Client: My target is a DUF3224 domain-containing protein from Actinomycetes: MRAESTFAVTAFEPIDYTSPITTGSPVGFAFMDKQFDGALIGRARTQFTSAFDPQTGVGTYVAMESFEGTLDGRRGAFNLAHSATTTGSDRLHPLVVIVPGSGTEELAGLTGTGQIAVHSDGTHRLSLDYELAAPTS

My starting nanobody is: QVQLVESGGGLVQAGGSLRLSCAASGSLSDFLLVGWYRQAPGKQRDFLAVIYIDGRTKYADSVKGRFTISRDNAKNTAYLQMNSLKVEDTAVYYCAAQDKSTIGFDYWGQGTQVTVSS

Predicted structure:
């Protein structure tokens, strides 16, 4: 099944963190809040970490995100892991995956993958290709 | 459309100052960081400065102590204060912004010319 949603980042809370290991790009950490509309209706809380060098424009982010609301009218919650790398003007090695076993209520057994895109008008889109596992009984 | 528009460029004598502005069509609070870059004819685009959403800054060594980046979220504007300008600072100056939800610079301005005369 395919689900199309938009989202907005409604809060961004950077955490004062300095890695004890110095590398070529410093690691950052933040929390985000998101609001979803479309096939997903609800809110999310995101743990966001990144290493990005503004001098080169190169970096990677990794996020773990918990969603609560409805997916195609089914109520529940689930976790979403996502990441991407940039070498300047691209997005490489994208990952968007529903964390198996994280679905609750009507979303129990939810699995899938997806894609995140940012449109020219600033709109953020999440596309999910998902399955709901049938009970074995 | 998300747009960034630079202003404040122009002709200035060496040793002078300019303040560049980068006005965003959306909310500046939608950006994790805003940066300034420049490109002189025949050269690659150079990083100058970046300011994060929490106010932290980073500068290229070539401009540290002379340039100051700031942001005003209420006015949806970022600034680059350039002091003690040199002829080698002559370039087109660009602002860029990173969307909070991802990595890398998603939005770039059209640029503003800065010319420093000796």

How does it sit?

Consultant: All structures and outcomes here are predicted, not measured. With each chain numbered sequentially, CDR3's I103 nestles against target F52, Y61 and T86, while D106 pairs with target R91. CDR1 and CDR2 touch target F12, and the framework meets target P54 and S120.

Client: Do K100→L, S101→D, I103→V and F105→W improve or spoil binding? The originals touch target F12, F7, Y61 and P54, respectively.

Consultant: They tend to improve predicted binding, making this the working design. D101 forms a salt bridge with target K34, while L100 and W105 hydrogen-bond to target H124 and P54. These gains may outweigh D106's lost salt bridge, though no edit earns individual credit.

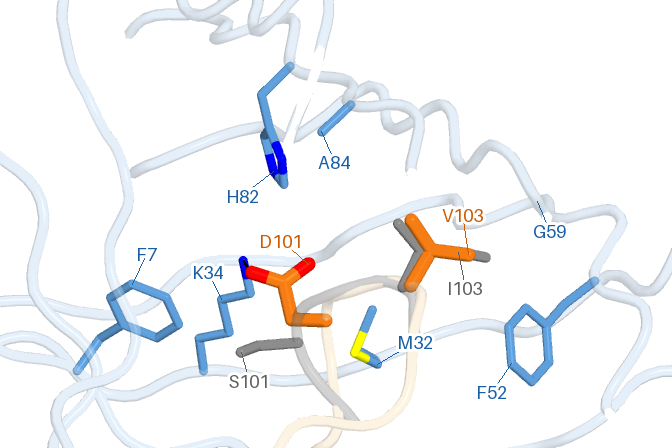
I103→V and S101→D near target K34 and F52, with old side chains gray, new ones orange and target residues blue. Dashes in these pictures mark polar contacts in a single prediction; the text counts only contacts that most of the models share.

Client: How would you describe the impact of D54→W and T102→E? Binder D54 grazes target P14, and T102 grazes target F48 and Y61.

Consultant: Strongly negative, most likely. No reliable pose emerges, so the cause is unclear.

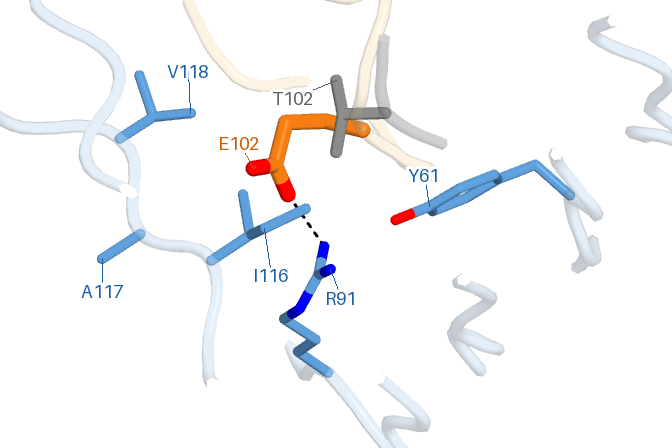
T102→E near target Y61 and R91.

Client: Would R56→K and D99→P be worth keeping? R56 has no steady partner; D99 hydrogen-bonds to target H124.

Consultant: Yes, predicted binding improves, and both are kept. P99 rests against target V118, and V103 and D106 bond with target R91. Proline may brace the loop, though K56, skimming target D16, could contribute.

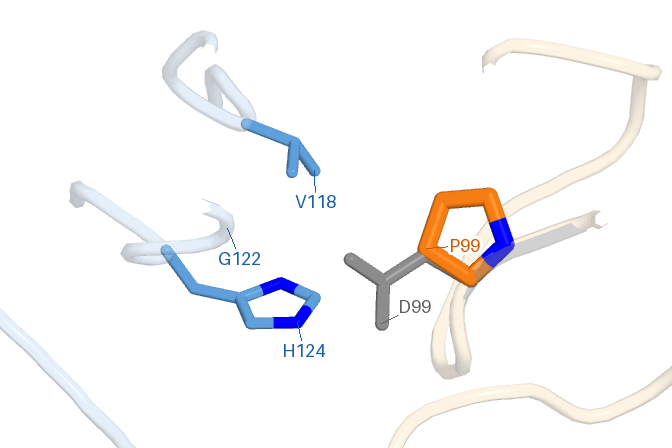
D99→P near target V118 and H124.

Client: Is my colleague right that T102→I with G104→R binds more poorly? T102 hydrogen-bonds to target R91; G104 brushes target F52, T86 and R91.

Consultant: Yes, far more poorly in prediction, with no dependable pose. Isoleucine lacks threonine's hydroxyl, and arginine may crowd or repel target R91.

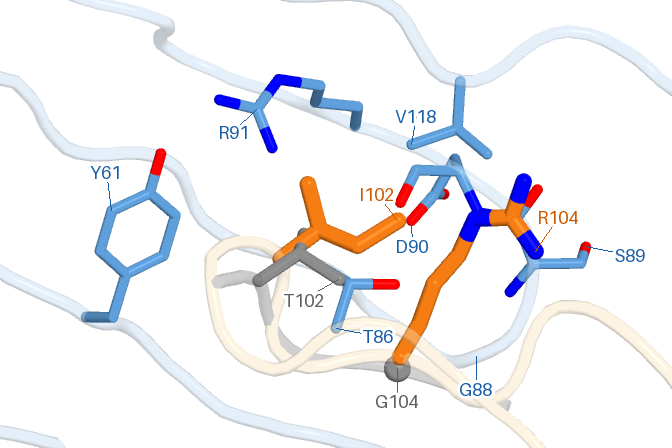
T102→I and G104→R near target T86 and R91.

Client: Do K56→R and V103→G help or hurt? K56 skims target D16; V103 sits against target F52, Y61 and T86.

Consultant: They hurt predicted binding badly, leaving the placement uncertain. Earlier designs tolerate R56, so I suspect the loss of valine's hydrophobic packing.

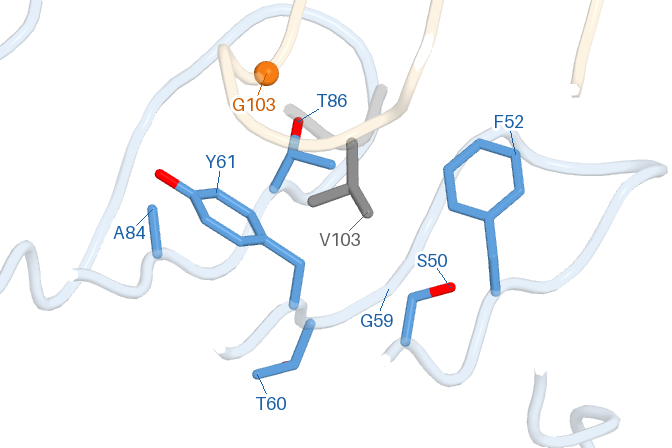
V103→G near target F52, Y61 and T86.

Client: What is the impact of Y52→F, G104→S and Y107→S? Binder Y52 brushes target P54, G104 brushes target T86, and Y107 hydrogen-bonds to target H119's backbone.

Consultant: Very negative, most likely. Without a convincing pose I can only guess: serine may crowd position 104 or fall short at 107.

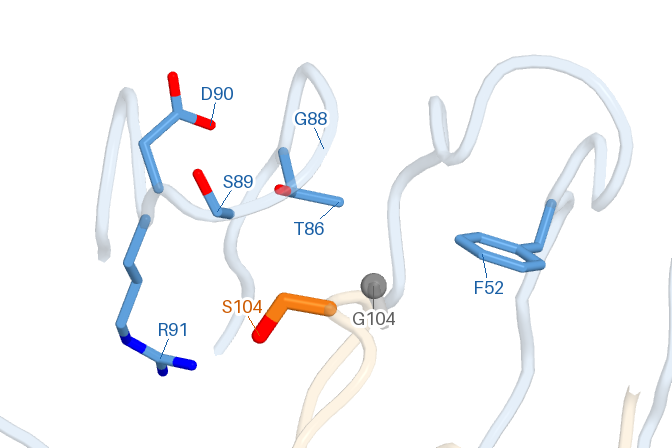
G104→S near target F52, T86 and R91.

Client: Would you keep L32→A, L100→M, D101→Q and T102→D? Both leucines touch target F12; D101 and T102 bond with target K34 and R91, respectively.

Consultant: No, predicted binding declines. Q101 trades the salt bridge for a hydrogen bond. D102 pairs with target R91, but V103 and D106 lose their bonds to it, suggesting competition for that arginine.

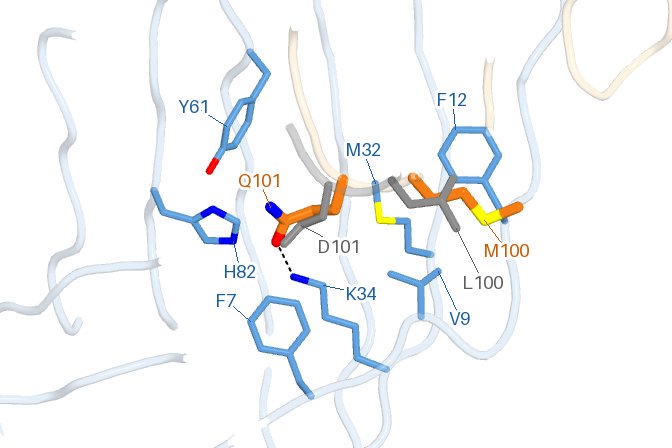
D101→Q and L100→M near target F12 and K34.

Client: Does the variant with D101→N and W105→S bind more weakly, as my colleague thinks? D101 pairs with target K34; W105 lies against target F52 and P54.

Consultant: Yes, it is expected to be much weaker. No trustworthy pose remains, perhaps because a charge and a broad aromatic surface disappear together.

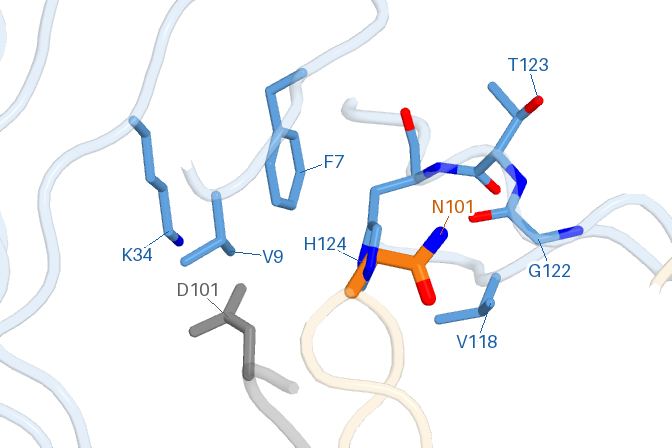
D101→N, laid onto the earlier design's pose, near target F7 and K34.

Client: Do D101→S and V103→I improve or spoil things? The current residues meet target K34 and Y61, respectively.

Consultant: Seemingly neither; predicted binding is comparable, so the working design stands. S101 hydrogen-bonds to target K34, and I103 keeps valine's contacts. New bonds to target G88 and S89 may offset the lost salt bridge.

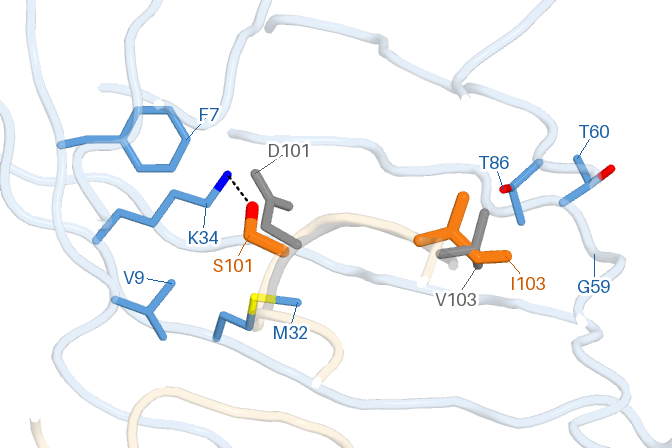
V103→I and D101→S near target K34 and T86.

Client: How would you rate L33→M, D54→E and Q98→A? L33 and Q98 touch target F52; D54 grazes target P14.

Consultant: Positive, most likely, and all carry forward. M33 still meets target F52, while A98 has no steady contact. E54 now packs against target P14, plausibly through its longer reach, and T102 and Y107 gain packing on target Y61 and S120.

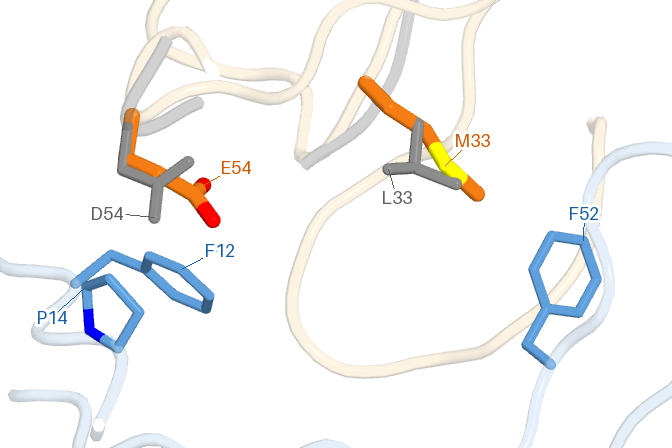
L33→M and D54→E near target P14 and F52.

Client: Are T102→Y and G104→I worth adopting? T102 touches target Y61 and hydrogen-bonds to target R91, which G104 brushes.

Consultant: No, computed binding declines sharply. The binder shifts, with Y102 against target F12 and F48, and I104 against target T86 and R91. The added bulk probably displaces the loop.

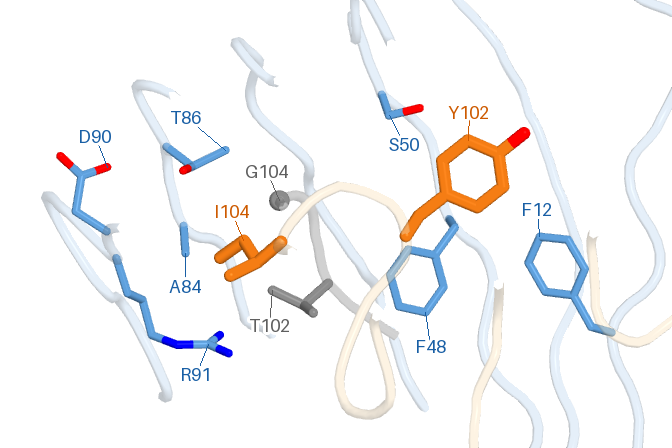
T102→Y and G104→I near target F48, T86 and R91.

Client: Is my colleague right that L32→E with K58→E binds more poorly? L32 contacts target F12; K58 skims target P26.

Consultant: No, it is predicted to bind more strongly and becomes the working design. E32 still contacts target F12, and E58 only grazes target P54, so the contacts don't explain the gain.

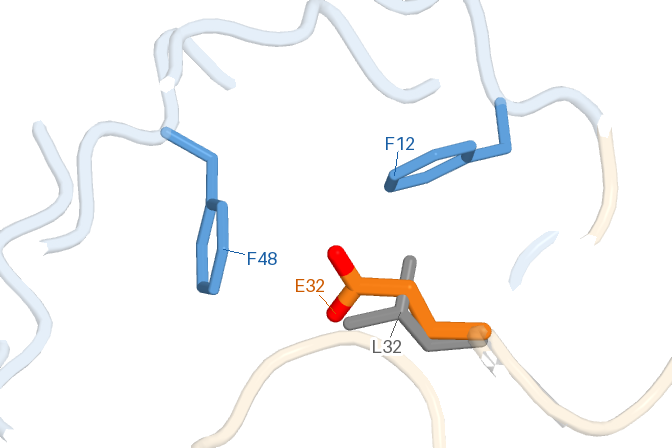
L32→E near target F12 and F48.

Client: Do E54→Q and V103→L help or hurt? E54 meets target P14; V103 meets target F52, Y61 and T86.

Consultant: They hurt modelled binding greatly. Q54 keeps its contact, but L103 leaves target T86 and reaches target S50, while D101 and T102 lose some packing. Leucine's shape may fit poorly, though losing E54's charge could also matter.

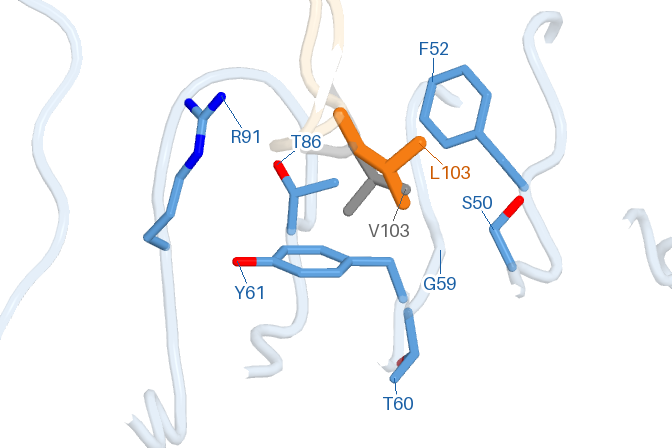
V103→L near target S50, F52 and T86.

Client: What effect do D101→S and G104→N have? D101 pairs with target K34; G104 lies lightly against target T86.

Consultant: Strongly negative, most likely, with no credible pose. Serine at 101 is tolerated in another variant, so suspicion falls on replacing glycine, whose smallness or flexibility may be needed.

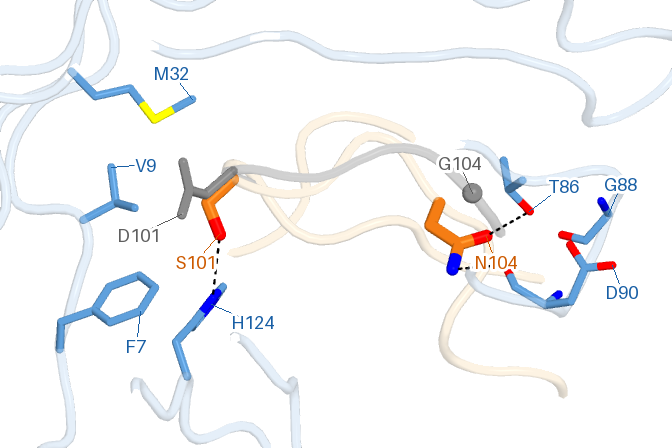
D101→S and G104→N near target M32 and T86.

Client: Should I keep D101→V and D106→L? These aspartates pair with target K34 and R91, respectively.

Consultant: No, predicted binding falls steeply. The binder cannot be placed reliably, plausibly because neither replacement can form a salt bridge.

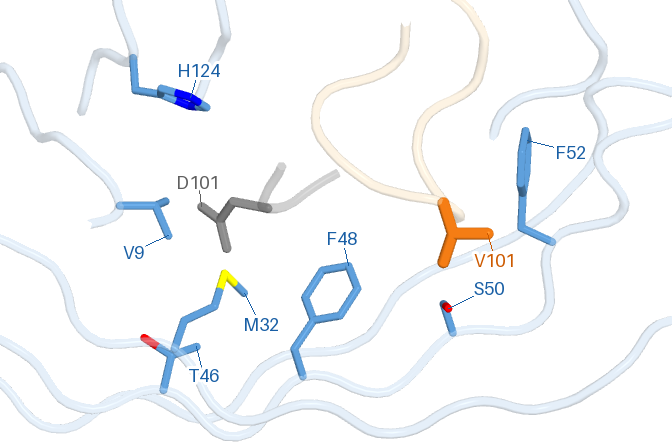
D101→V, laid onto the earlier design's pose, near target V9 and M32.

Client: Do E32→T and Y107→D weaken binding, as my colleague believes? E32 touches target F12; Y107 engages target H119 and S120.

Consultant: Yes, the predicted loss is large. T32 keeps its contact, but D107 has no steady partner, and binder Q1 and V2 lose their bonds to target S120. The tyrosine may support that whole edge.

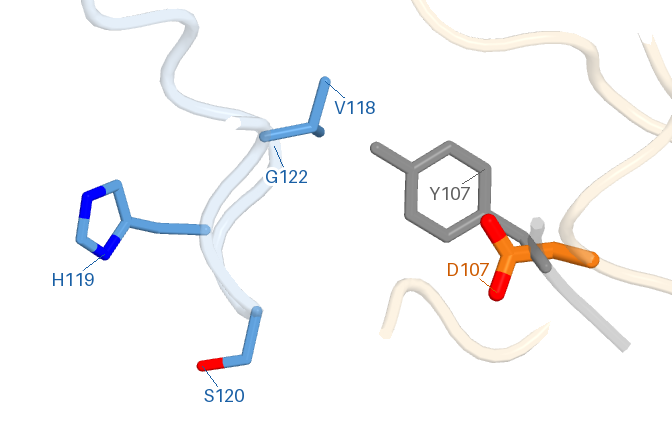
Y107→D near target H119 and S120.

Client: Which design comes out best?

Consultant: The working design, with a confidently modelled interface and far better predicted binding than the start, is: QVQLVESGGGLVQAGGSLRLSCAASGSLSDFEMVGWYRQAPGKQRDFLAVIYIEGKTEYADSVKGRFTISRDNAKNTAYLQMNSLKVEDTAVYYCAAAPLDTVGWDYWGQGTQVTVSS

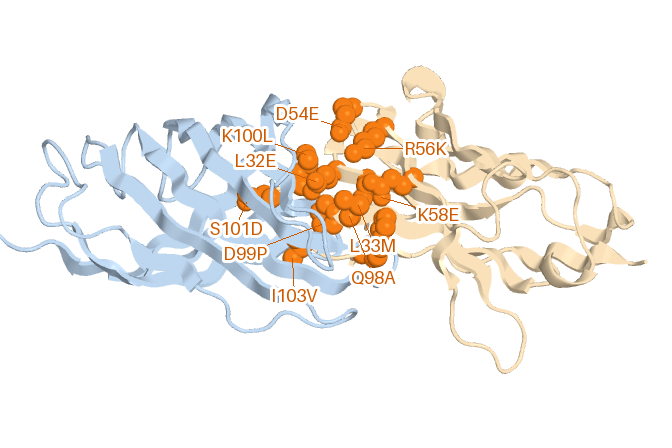
The final complex, with the target pale blue, the binder pale orange and side chains that differ from the start as orange spheres.

Client: What does this target want from a binder?

Consultant: The predictions favor a closely fitted CDR3: valine or isoleucine at 103 against target F52, Y61 and T86, with P99, L100 and W105 covering nearby hydrophobic patches. They favor D101 facing target K34, although serine can serve, T102 and D106 engaging target R91, and Y107 beside target S120. Outside CDR3, glutamates at 32, 54 and 58 accompany gains.

They disfavor replacing G104 or T102, putting glycine or leucine at 103, shrinking W105 or Y107, and removing both salt bridges. Because every variant combines edits, each single-position preference remains an inference.